# Mutations in a nanobody designed against an acyl-CoA thioesterase

The target was an acyl-CoA thioesterase from Croceimicrobium.

Target sequence: MIVHEIPKIVEAKDLDDLNHVNNVVYLQWVQDVASSHWFSRAGKNTGVIWVVRKHEIEYLAPAHLGDELSLRTWVESMEGLTSLRKVEILRGTEVICCCTSQWIMLDAKSFRPRRISPELAALFIEQS

Starting nanobody, numbered sequentially along the chain: EVQLVESGGGLVQAGGSLRLSCVASGITLSRNINAWYRQPPGNERDWVATILGDRTSYADSVKGRFTVSRDNAKNTLYLQMNSLEPEDTATYYCWDIIKDIWGQGTLVTVSS

Structure prediction before any mutation:
């Protein structure tokens, strides 16, 4: 399991009218860390794009201005044209939000669904 | 109960036109991404066209001759096929990529 982490400090722009992080912002962070992981391992100009099929997200605890969060992600599987990604958002050791996402790989030019090669999968999933 | 149903196939002479329809029932057809594929006799299923939001894209062999479109009010995906060639003979399938649902296919036979 190849884990990627980035920090996030909660800013005023992230809050709703109740001074809690807006639930849509959690989903933005899920996509941010996924994108960060993708580019860190695969780089730019890969010739592919990803379309999300489904997010399943659980909002376990609220977050507040100034909270220091860790956005943590890994790819659980890459089979056929589909990637299954997990994200955890942590405050210290407490998981405050978790998400499972299904992504479909497409050719960036033609939008043809593309099969994920073993070489690409090896960038995100440990061998043996 | 939940299905995609293709129609509009049949026998047509080379140079002719057909419009295929893919009607979703029991669900609303996803508006994000849909595709048409075809399976020539004795061959694997080949990509034909994708519609992604308002963007469309086509296999080189059909570009300029085929047009994919969607009518949301009728819950229907279309494939307009013009200037048909015998090499276009295949069973044509629609795919709702988000819901991962395929139609049963409609046969197109293009005779010389």
């Amino acid at each position: 399991m190849i884990v990627h982490e980035i920090p996030k400090i909660v800013e005023a722009k992230d809050l709703d009218d109740l001074n809690h992080v807006n639930n849509v912002v959690y989903l933005q962070w899920v996509q941010d860390v996924a994108s960060s992981h993708w580019f860190s391992r695969a780089g730019k100009n890969t010739g592919v794009i990803w379309v999300v099929r489904k997010h399943e997200i659980e909002y376990l605890a609220p977050a507040h201005l100034g909270d220091e969060l860790s956005l943590r992600t890994w790819v659980e599987s890459m089979e056929g044209l589909t990637s299954l990604r997990k994200v955890e958002i942590l405050r210290g050791t407490e998981v405050i939000c978790c998400c499972t996402s299904q992504w479909i790989m497409l050719d960036a030019k033609s939008f043809r669904p593309r099969r994920i090669s073993p070489e690409l999968a090896a960038l995100f999933i440990e061998q043996s | 109960e939940v299905q995609l149903v293709e129609s509009g196939g049949g026998l047509v002479q080379a140079g002719g036109s057909l419009r295929l329809s893919c009607v979703a029932s029991g669900i609303t057809l996803s508006r994000n991404i849909n595709a048409w594929y075809r399976q020539p006799p004795g061959n694997e299923r080949d990509w034909v066209a994708t519609i992604l939001g308002d963007r469309t894209s086509y296999a080189d062999s059909v570009k300029g001759r085929f047009t994919v479109s969607r009518d949301n009010a009728k819950n229907t995906l279309y494939l307009q096929m013009n200037s048909l060639e015998p090499e276009d003979t295949a069973t044509y399938y629609c795919w709702d990529i988000i819901k991962d649902i395929w139609g049963q296919g409609t046969l197109v036979t293009v005779s010389s």

All structures and binding effects reported here were computed, and none was measured experimentally.

## 1. I33L

In the starting template, binder Ile33 in CDR1 rested against target Leu106. Once I33L was made, the predicted interaction with the target was strengthened. Leu33 kept that contact and also reached target Val51, probably because leucine's different branching suited this hydrophobic patch. The variant became the template.

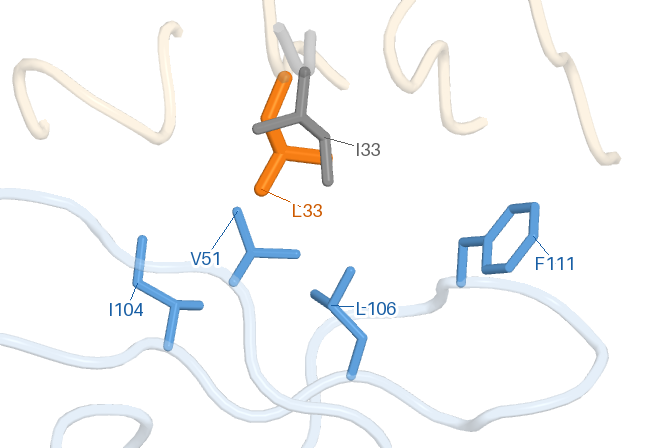
I33L, with the old side chain in gray, the new one in orange, and target Val51, Ile104, Leu106 and Phe111 in blue. In every panel, a dashed line is a polar contact in that particular model; only those that persist from model to model count as bonds in the text.

## 2. L33I/R55V/S57W

This variant reverted binder Leu33 and changed two CDR2 residues: Arg55, which lay against target Phe111, and Ser57, which hydrogen-bonded to the target Ser110 backbone. The mutations yielded a binder predicted to grip far less firmly than the template. No reliable binding mode emerged. Tryptophan may have crowded the target loop, although its effect was not isolated.

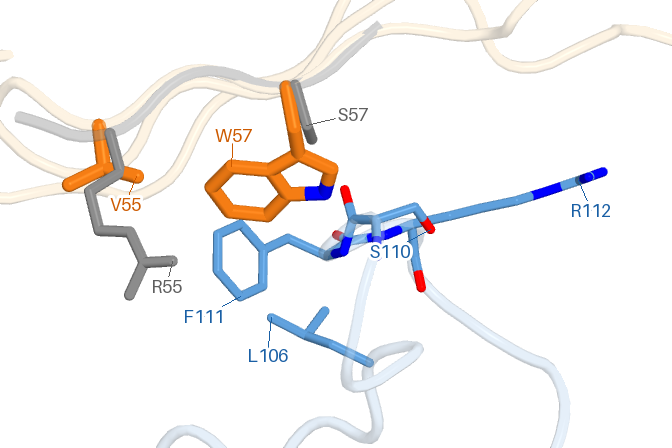
S57W and R55V overlaid on the template's pose, near target Ser110 and Phe111.

## 3. S57W/W95R/I97R

S57W was combined with two arginines in CDR3. There, binder Trp95 contacted target Leu81 and Pro113, while binder Ile97 touched target Ile104 and hydrogen-bonded through its backbone to target Arg53. The predictions pointed to a large loss for binding. The variant could not be placed with confidence, plausibly because charged side chains suited this nonpolar surface poorly.

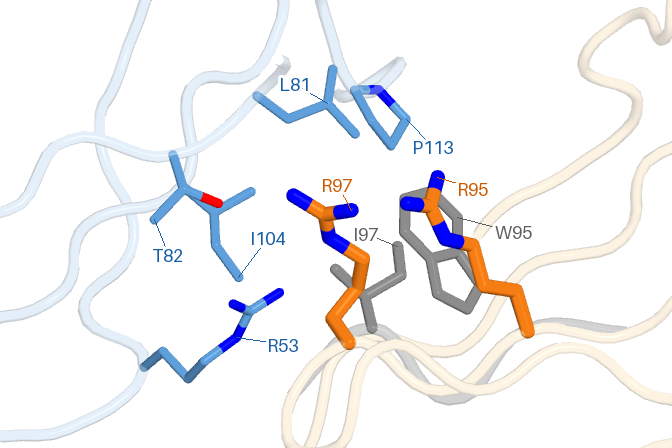
I97R and W95R overlaid on the template's pose, near target Leu81, Ile104 and Pro113.

## 4. T50I/S57D/D100W

Besides Ser57, this variant replaced binder Thr50 in CDR2, which touched target Phe111 and hydrogen-bonded to its backbone, and binder Asp100 in CDR3, which contacted target Arg53. With these mutations, the modelled interaction was severely undermined. The complex was left uncertain, and removing two hydrogen-bonding hydroxyls may have contributed.

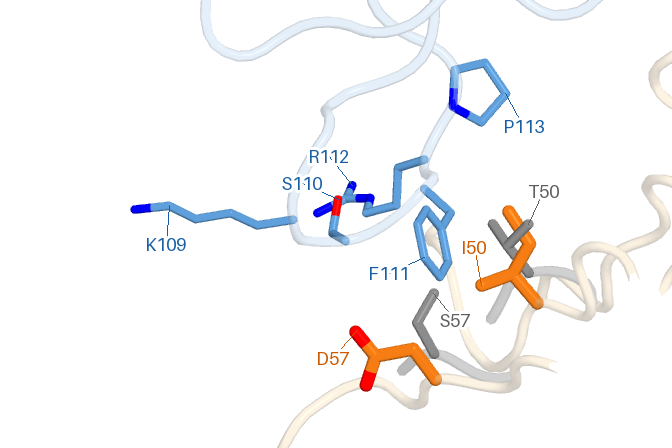
T50I and S57D beside target Ser110, Phe111 and Arg112.

## 5. T50Y

Binder Thr50, the hydrogen-bond partner of target Phe111, was next changed alone. T50Y yielded a binder expected to hold the target far less firmly than the template did. No dependable pose was found. Tyrosine's hydroxyl sits at the far end of a ring and probably could not stand in for that of the compact threonine.

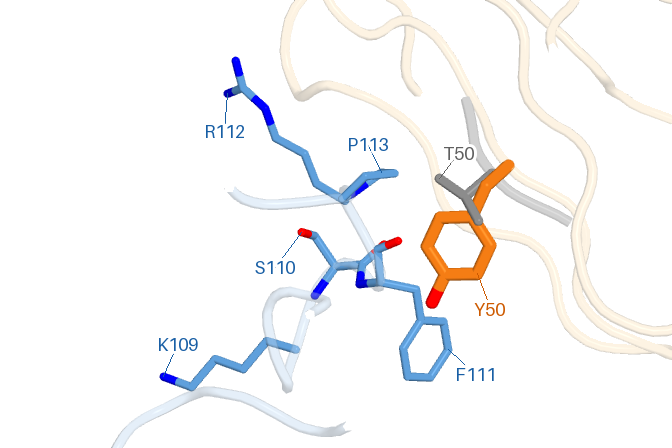
T50Y overlaid on the template's pose, near target Lys109 to Pro113.

## 6. T50S/R55L/I97L

These mutations altered binder Thr50 and Arg55, both against target Phe111, and binder Ile97, against target Ile104. By the calculations, the combination was a loss for binding. The new side chains kept those packing partners, but the hydrogen bonds from positions 50 and 97 disappeared. Binder Ser57 moved its hydrogen bond to the target Lys109 backbone, while binder Leu33 and Trp95 lost target Val51 and Leu81, respectively, suggesting a shift of the whole interface.

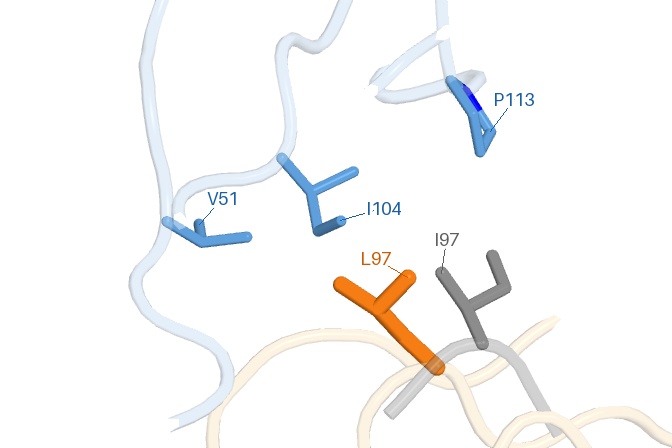
I97L beside target Val51, Ile104 and Pro113.

## 7. I97L

Binder Ile97, which engaged target Arg53 and Ile104, was then mutated alone. Once I97L was made, the predicted interaction was greatly weakened. No convincing complex formed, suggesting that isoleucine's shape mattered here. The contacts did not explain why this mutation fared worse alone than in the preceding combination.

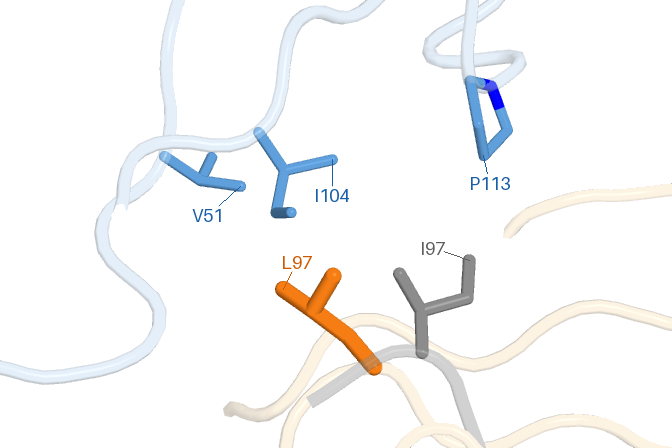
The I97L side chains with target Val51, Ile104 and Pro113.

## 8. L33Y/T50D/I98E

Binder Leu33 contacted target Val51 and Leu106, and binder Thr50 contacted target Phe111. In CDR3, Ile98 packed against target Arg53 and made a backbone hydrogen bond to it. Replacing all three yielded a binder computed to grip far less firmly than the template. Its placement was unresolved. Tyrosine may have been too bulky, and a charged aspartate could not donate a hydrogen bond as threonine can.

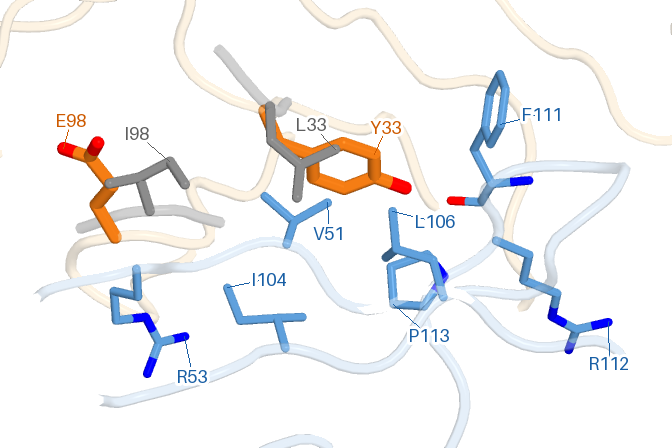
L33Y and I98E overlaid on the template's pose, near target Val51, Arg53 and Leu106.

## 9. L33M/S57I/I98V

This variant changed binder Leu33, Ser57 and Ile98, whose partners included target Val51, Ser110 and Arg53, respectively. In the predictions, it amounted to a major loss for binding. No trustworthy pose was obtained. Exchanging serine's hydroxyl for a branched hydrocarbon was the sharpest chemical change, but any of the mutations could have been responsible.

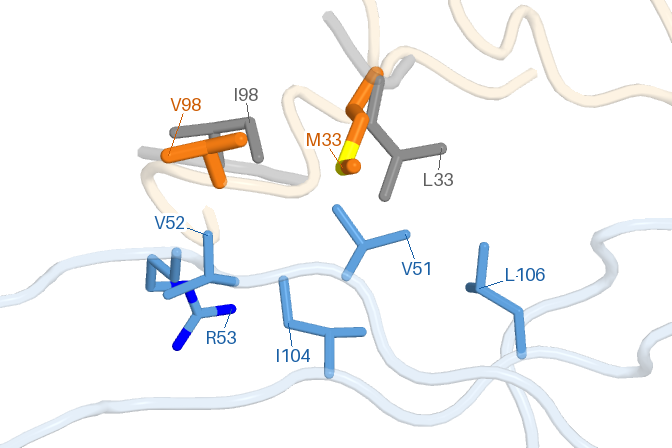
I98V and L33M overlaid on the template's pose, near target Val51, Arg53 and Leu106.

## 10. L52M

Binder Leu52 in CDR2 lay against target Phe111. With L52M in place, the predicted interaction was preserved much as in the template. Met52 touched the same residue, suggesting that either nonpolar side chain could serve. The template was unchanged.

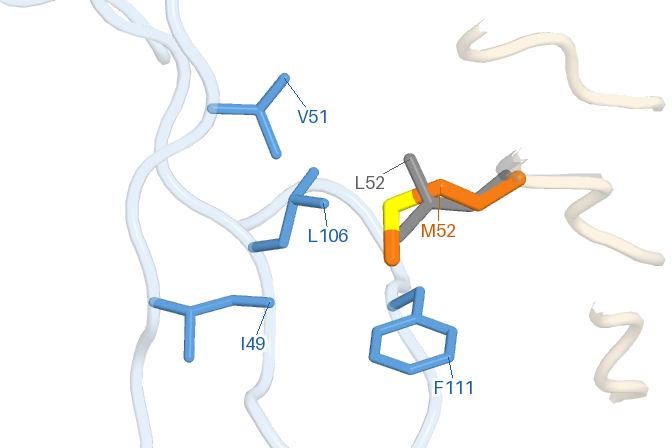
L52M among target Ile49, Val51, Leu106 and Phe111.

## 11. D100N

Binder Asp100 sat against target Arg53. D100N yielded a binder predicted to grip about as firmly as the template. The similarly sized Asn100 kept the contact, so the negative charge appeared dispensable in this background. The mutation was not carried forward.

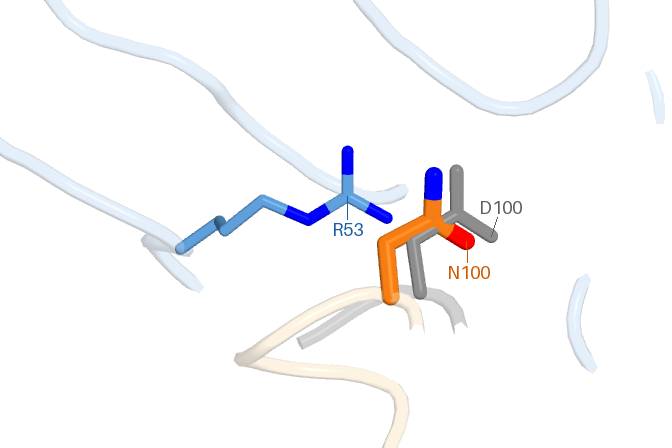
D100N next to target Arg53.

## 12. I98F

Binder Ile98 met target Arg53 through packing and a backbone hydrogen bond. As modelled, I98F was essentially neutral for binding. Phe98 retained both interactions and added target Val51 and Ile104. However, binder Leu33 lost target Val51, and binder Ile97 traded its hydrogen bond and its contact with target Ile104 for a contact with target Pro113. The gains and losses may have cancelled, and the template was retained.

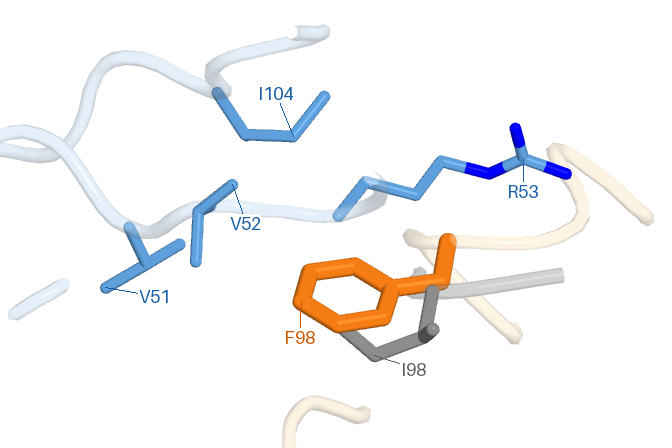
I98F beside target Val51, Val52, Arg53 and Ile104.

## 13. L33G/L52I/I97V

Binder Leu33, Leu52 and Ile97 together covered target Val51, Leu106, Phe111 and Ile104. Once all three were mutated, the computed interaction was badly undermined. The binder had no well-defined position, possibly because glycine and valine left gaps over this hydrophobic surface.

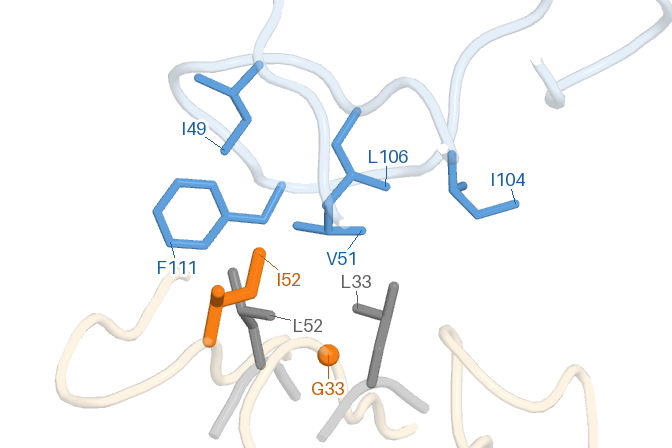
L52I and L33G near target Val51, Leu106 and Phe111.

## 14. R31K/L52M/S57G

Binder Arg31 in CDR1 had no persistent target contact, whereas binder Leu52 touched target Phe111 and binder Ser57 hydrogen-bonded to target Ser110. The three mutations yielded a binder predicted to grip far more firmly than the template.

Met52 now spanned target Ile49 and Phe111, and binder framework residue Trp47 gained target Pro113. Gly57 only brushed target Ser110 and Phe111, and Lys31 made no lasting contact. Because L52M alone had been neutral, removing the serine side chain may have let the binder settle closer, although no single mutation could be credited. This variant became the template.

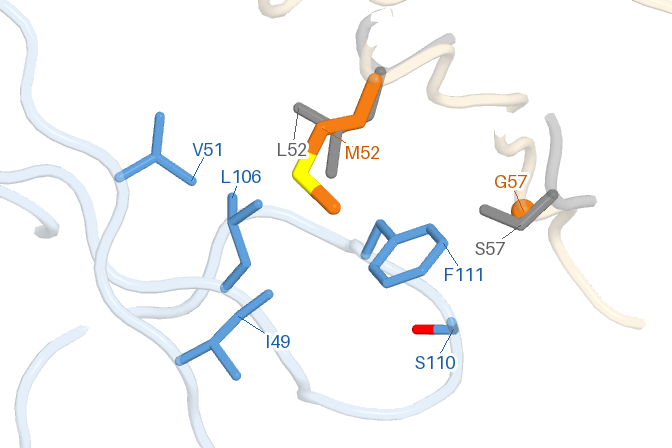
L52M and S57G with target Ile49, Ser110 and Phe111.

## 15. T50F/M52R/R55M

Binder Thr50, Met52 and Arg55 all contacted target Phe111, and Met52 also reached target Ile49. Their replacement registered as a large predicted loss for binding. No credible arrangement was found. Plausible causes included the missing threonine hydroxyl and the new charge facing nonpolar target residues.

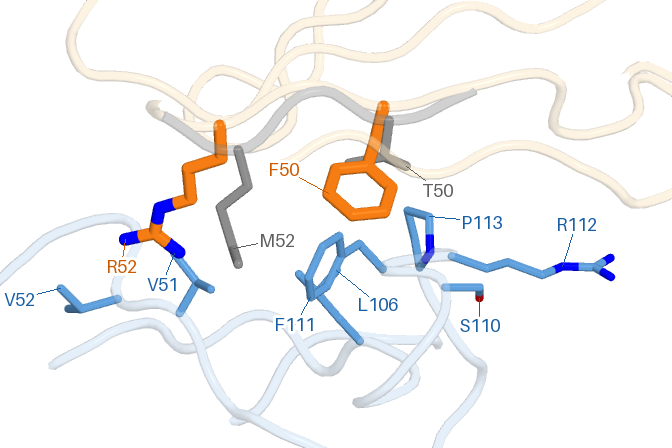
M52R and T50F overlaid on the template's pose, near target Val51, Leu106 and Phe111.

## 16. N32D/G57M/I97S

Binder Asn32 in CDR1 lacked a stable contact, binder Gly57 grazed the target loop, and binder Ile97 engaged target Arg53 and Ile104. After these mutations, the predicted interaction was strongly undermined. The docking geometry was uncertain. Serine probably offered too little nonpolar surface, and methionine may have crowded the loop.

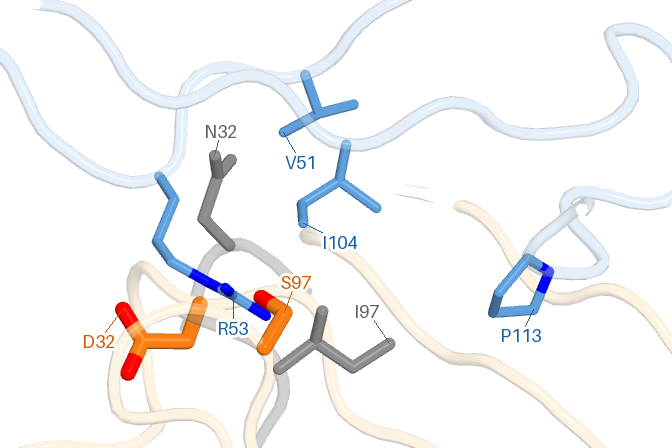
I97S and N32D overlaid on the template's pose, near target Val51, Arg53 and Ile104.

## 17. R55S/G57E/Y58F

In the binder's CDR2, Arg55 leaned on target Phe111, while Gly57 and Tyr58 lightly touched target Ser110. Mutating them yielded a binder expected to grip much less firmly than the template. Ser55 scarcely reached target Phe111, Glu57 packed against target Ser110, and Phe58 had no consistent contact. Binder Trp47 lost target Pro113, as might be expected if a side chain at position 57 held the loop away, though this was not tested separately.

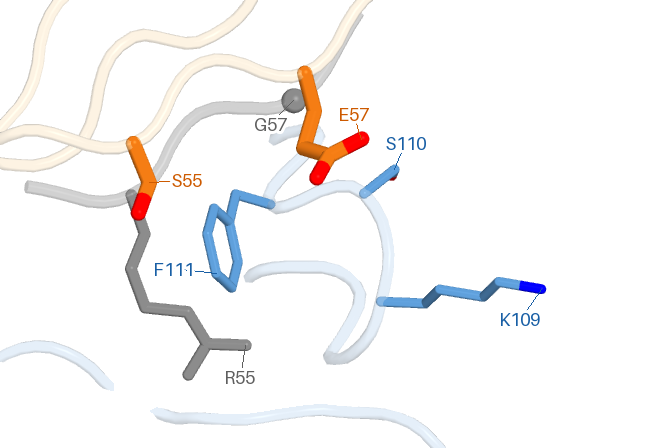
G57E and R55S beside target Lys109, Ser110 and Phe111.

## 18. T50W/I97V/I98D

Binder Thr50 and Ile97 still hydrogen-bonded to target Phe111 and Arg53, respectively, while binder Ile98 now only skimmed target Val51, Val52 and Arg53. Judged by the predictions, their replacement was a heavy loss for binding. No reliable complex resulted. The likely causes included a bulky ring at position 50, as with T50Y, and reduced packing at position 97.

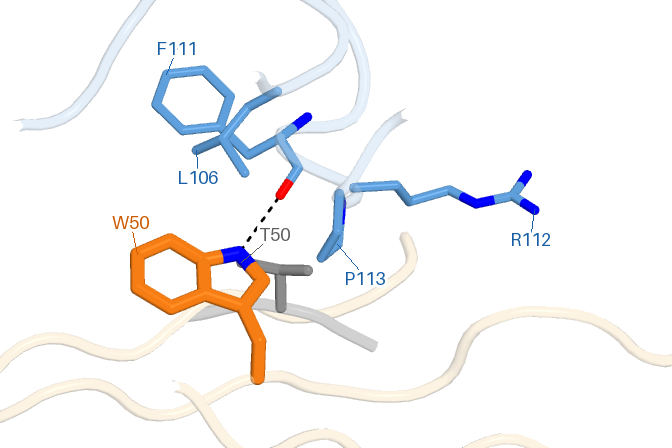
T50W near target Leu106, Phe111, Arg112 and Pro113.

## Final design and target preferences

The best design carried R31K/I33L/L52M/S57G. It was predicted to bind far better than the starting nanobody, and its interface was modelled with moderate confidence.

Final sequence: EVQLVESGGGLVQAGGSLRLSCVASGITLSKNLNAWYRQPPGNERDWVATIMGDRTGYADSVKGRFTVSRDNAKNTLYLQMNSLEPEDTATYYCWDIIKDIWGQGTLVTVSS

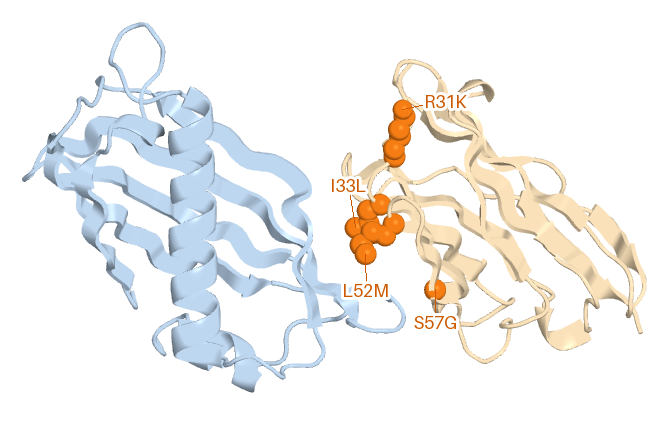
The final complex, with the target in pale blue, the binder in pale orange and the side chains changed from the start as orange spheres.

The predictions favored closely fitted nonpolar side chains over the target's strands and adjoining loops. Binder Leu33 covered target Val51 and Leu106, binder Met52 bridged target Ile49 and Phe111, and binder Ile97 met target Ile104. Binder Trp95 lay against target Leu81 and Pro113, binder Trp47 against target Ser110, Arg112 and Pro113, and the long binder Arg55 against target Phe111.

Polar anchoring came from binder Thr50, hydrogen-bonded to the target Phe111 backbone, and from the binder Ile97 backbone, hydrogen-bonded to target Arg53. Binder Asp100 formed a salt bridge with that arginine in the final model, although an earlier template tolerated asparagine there, as it did phenylalanine at position 98.

The predictions most clearly favored keeping binder Thr50 and Ile97, since every variant that replaced either scored below its template. With less certainty, because the mutations came in groups, they favored glycine at binder position 57 and disfavored bulk there, as well as new charges facing the target's hydrophobic surface.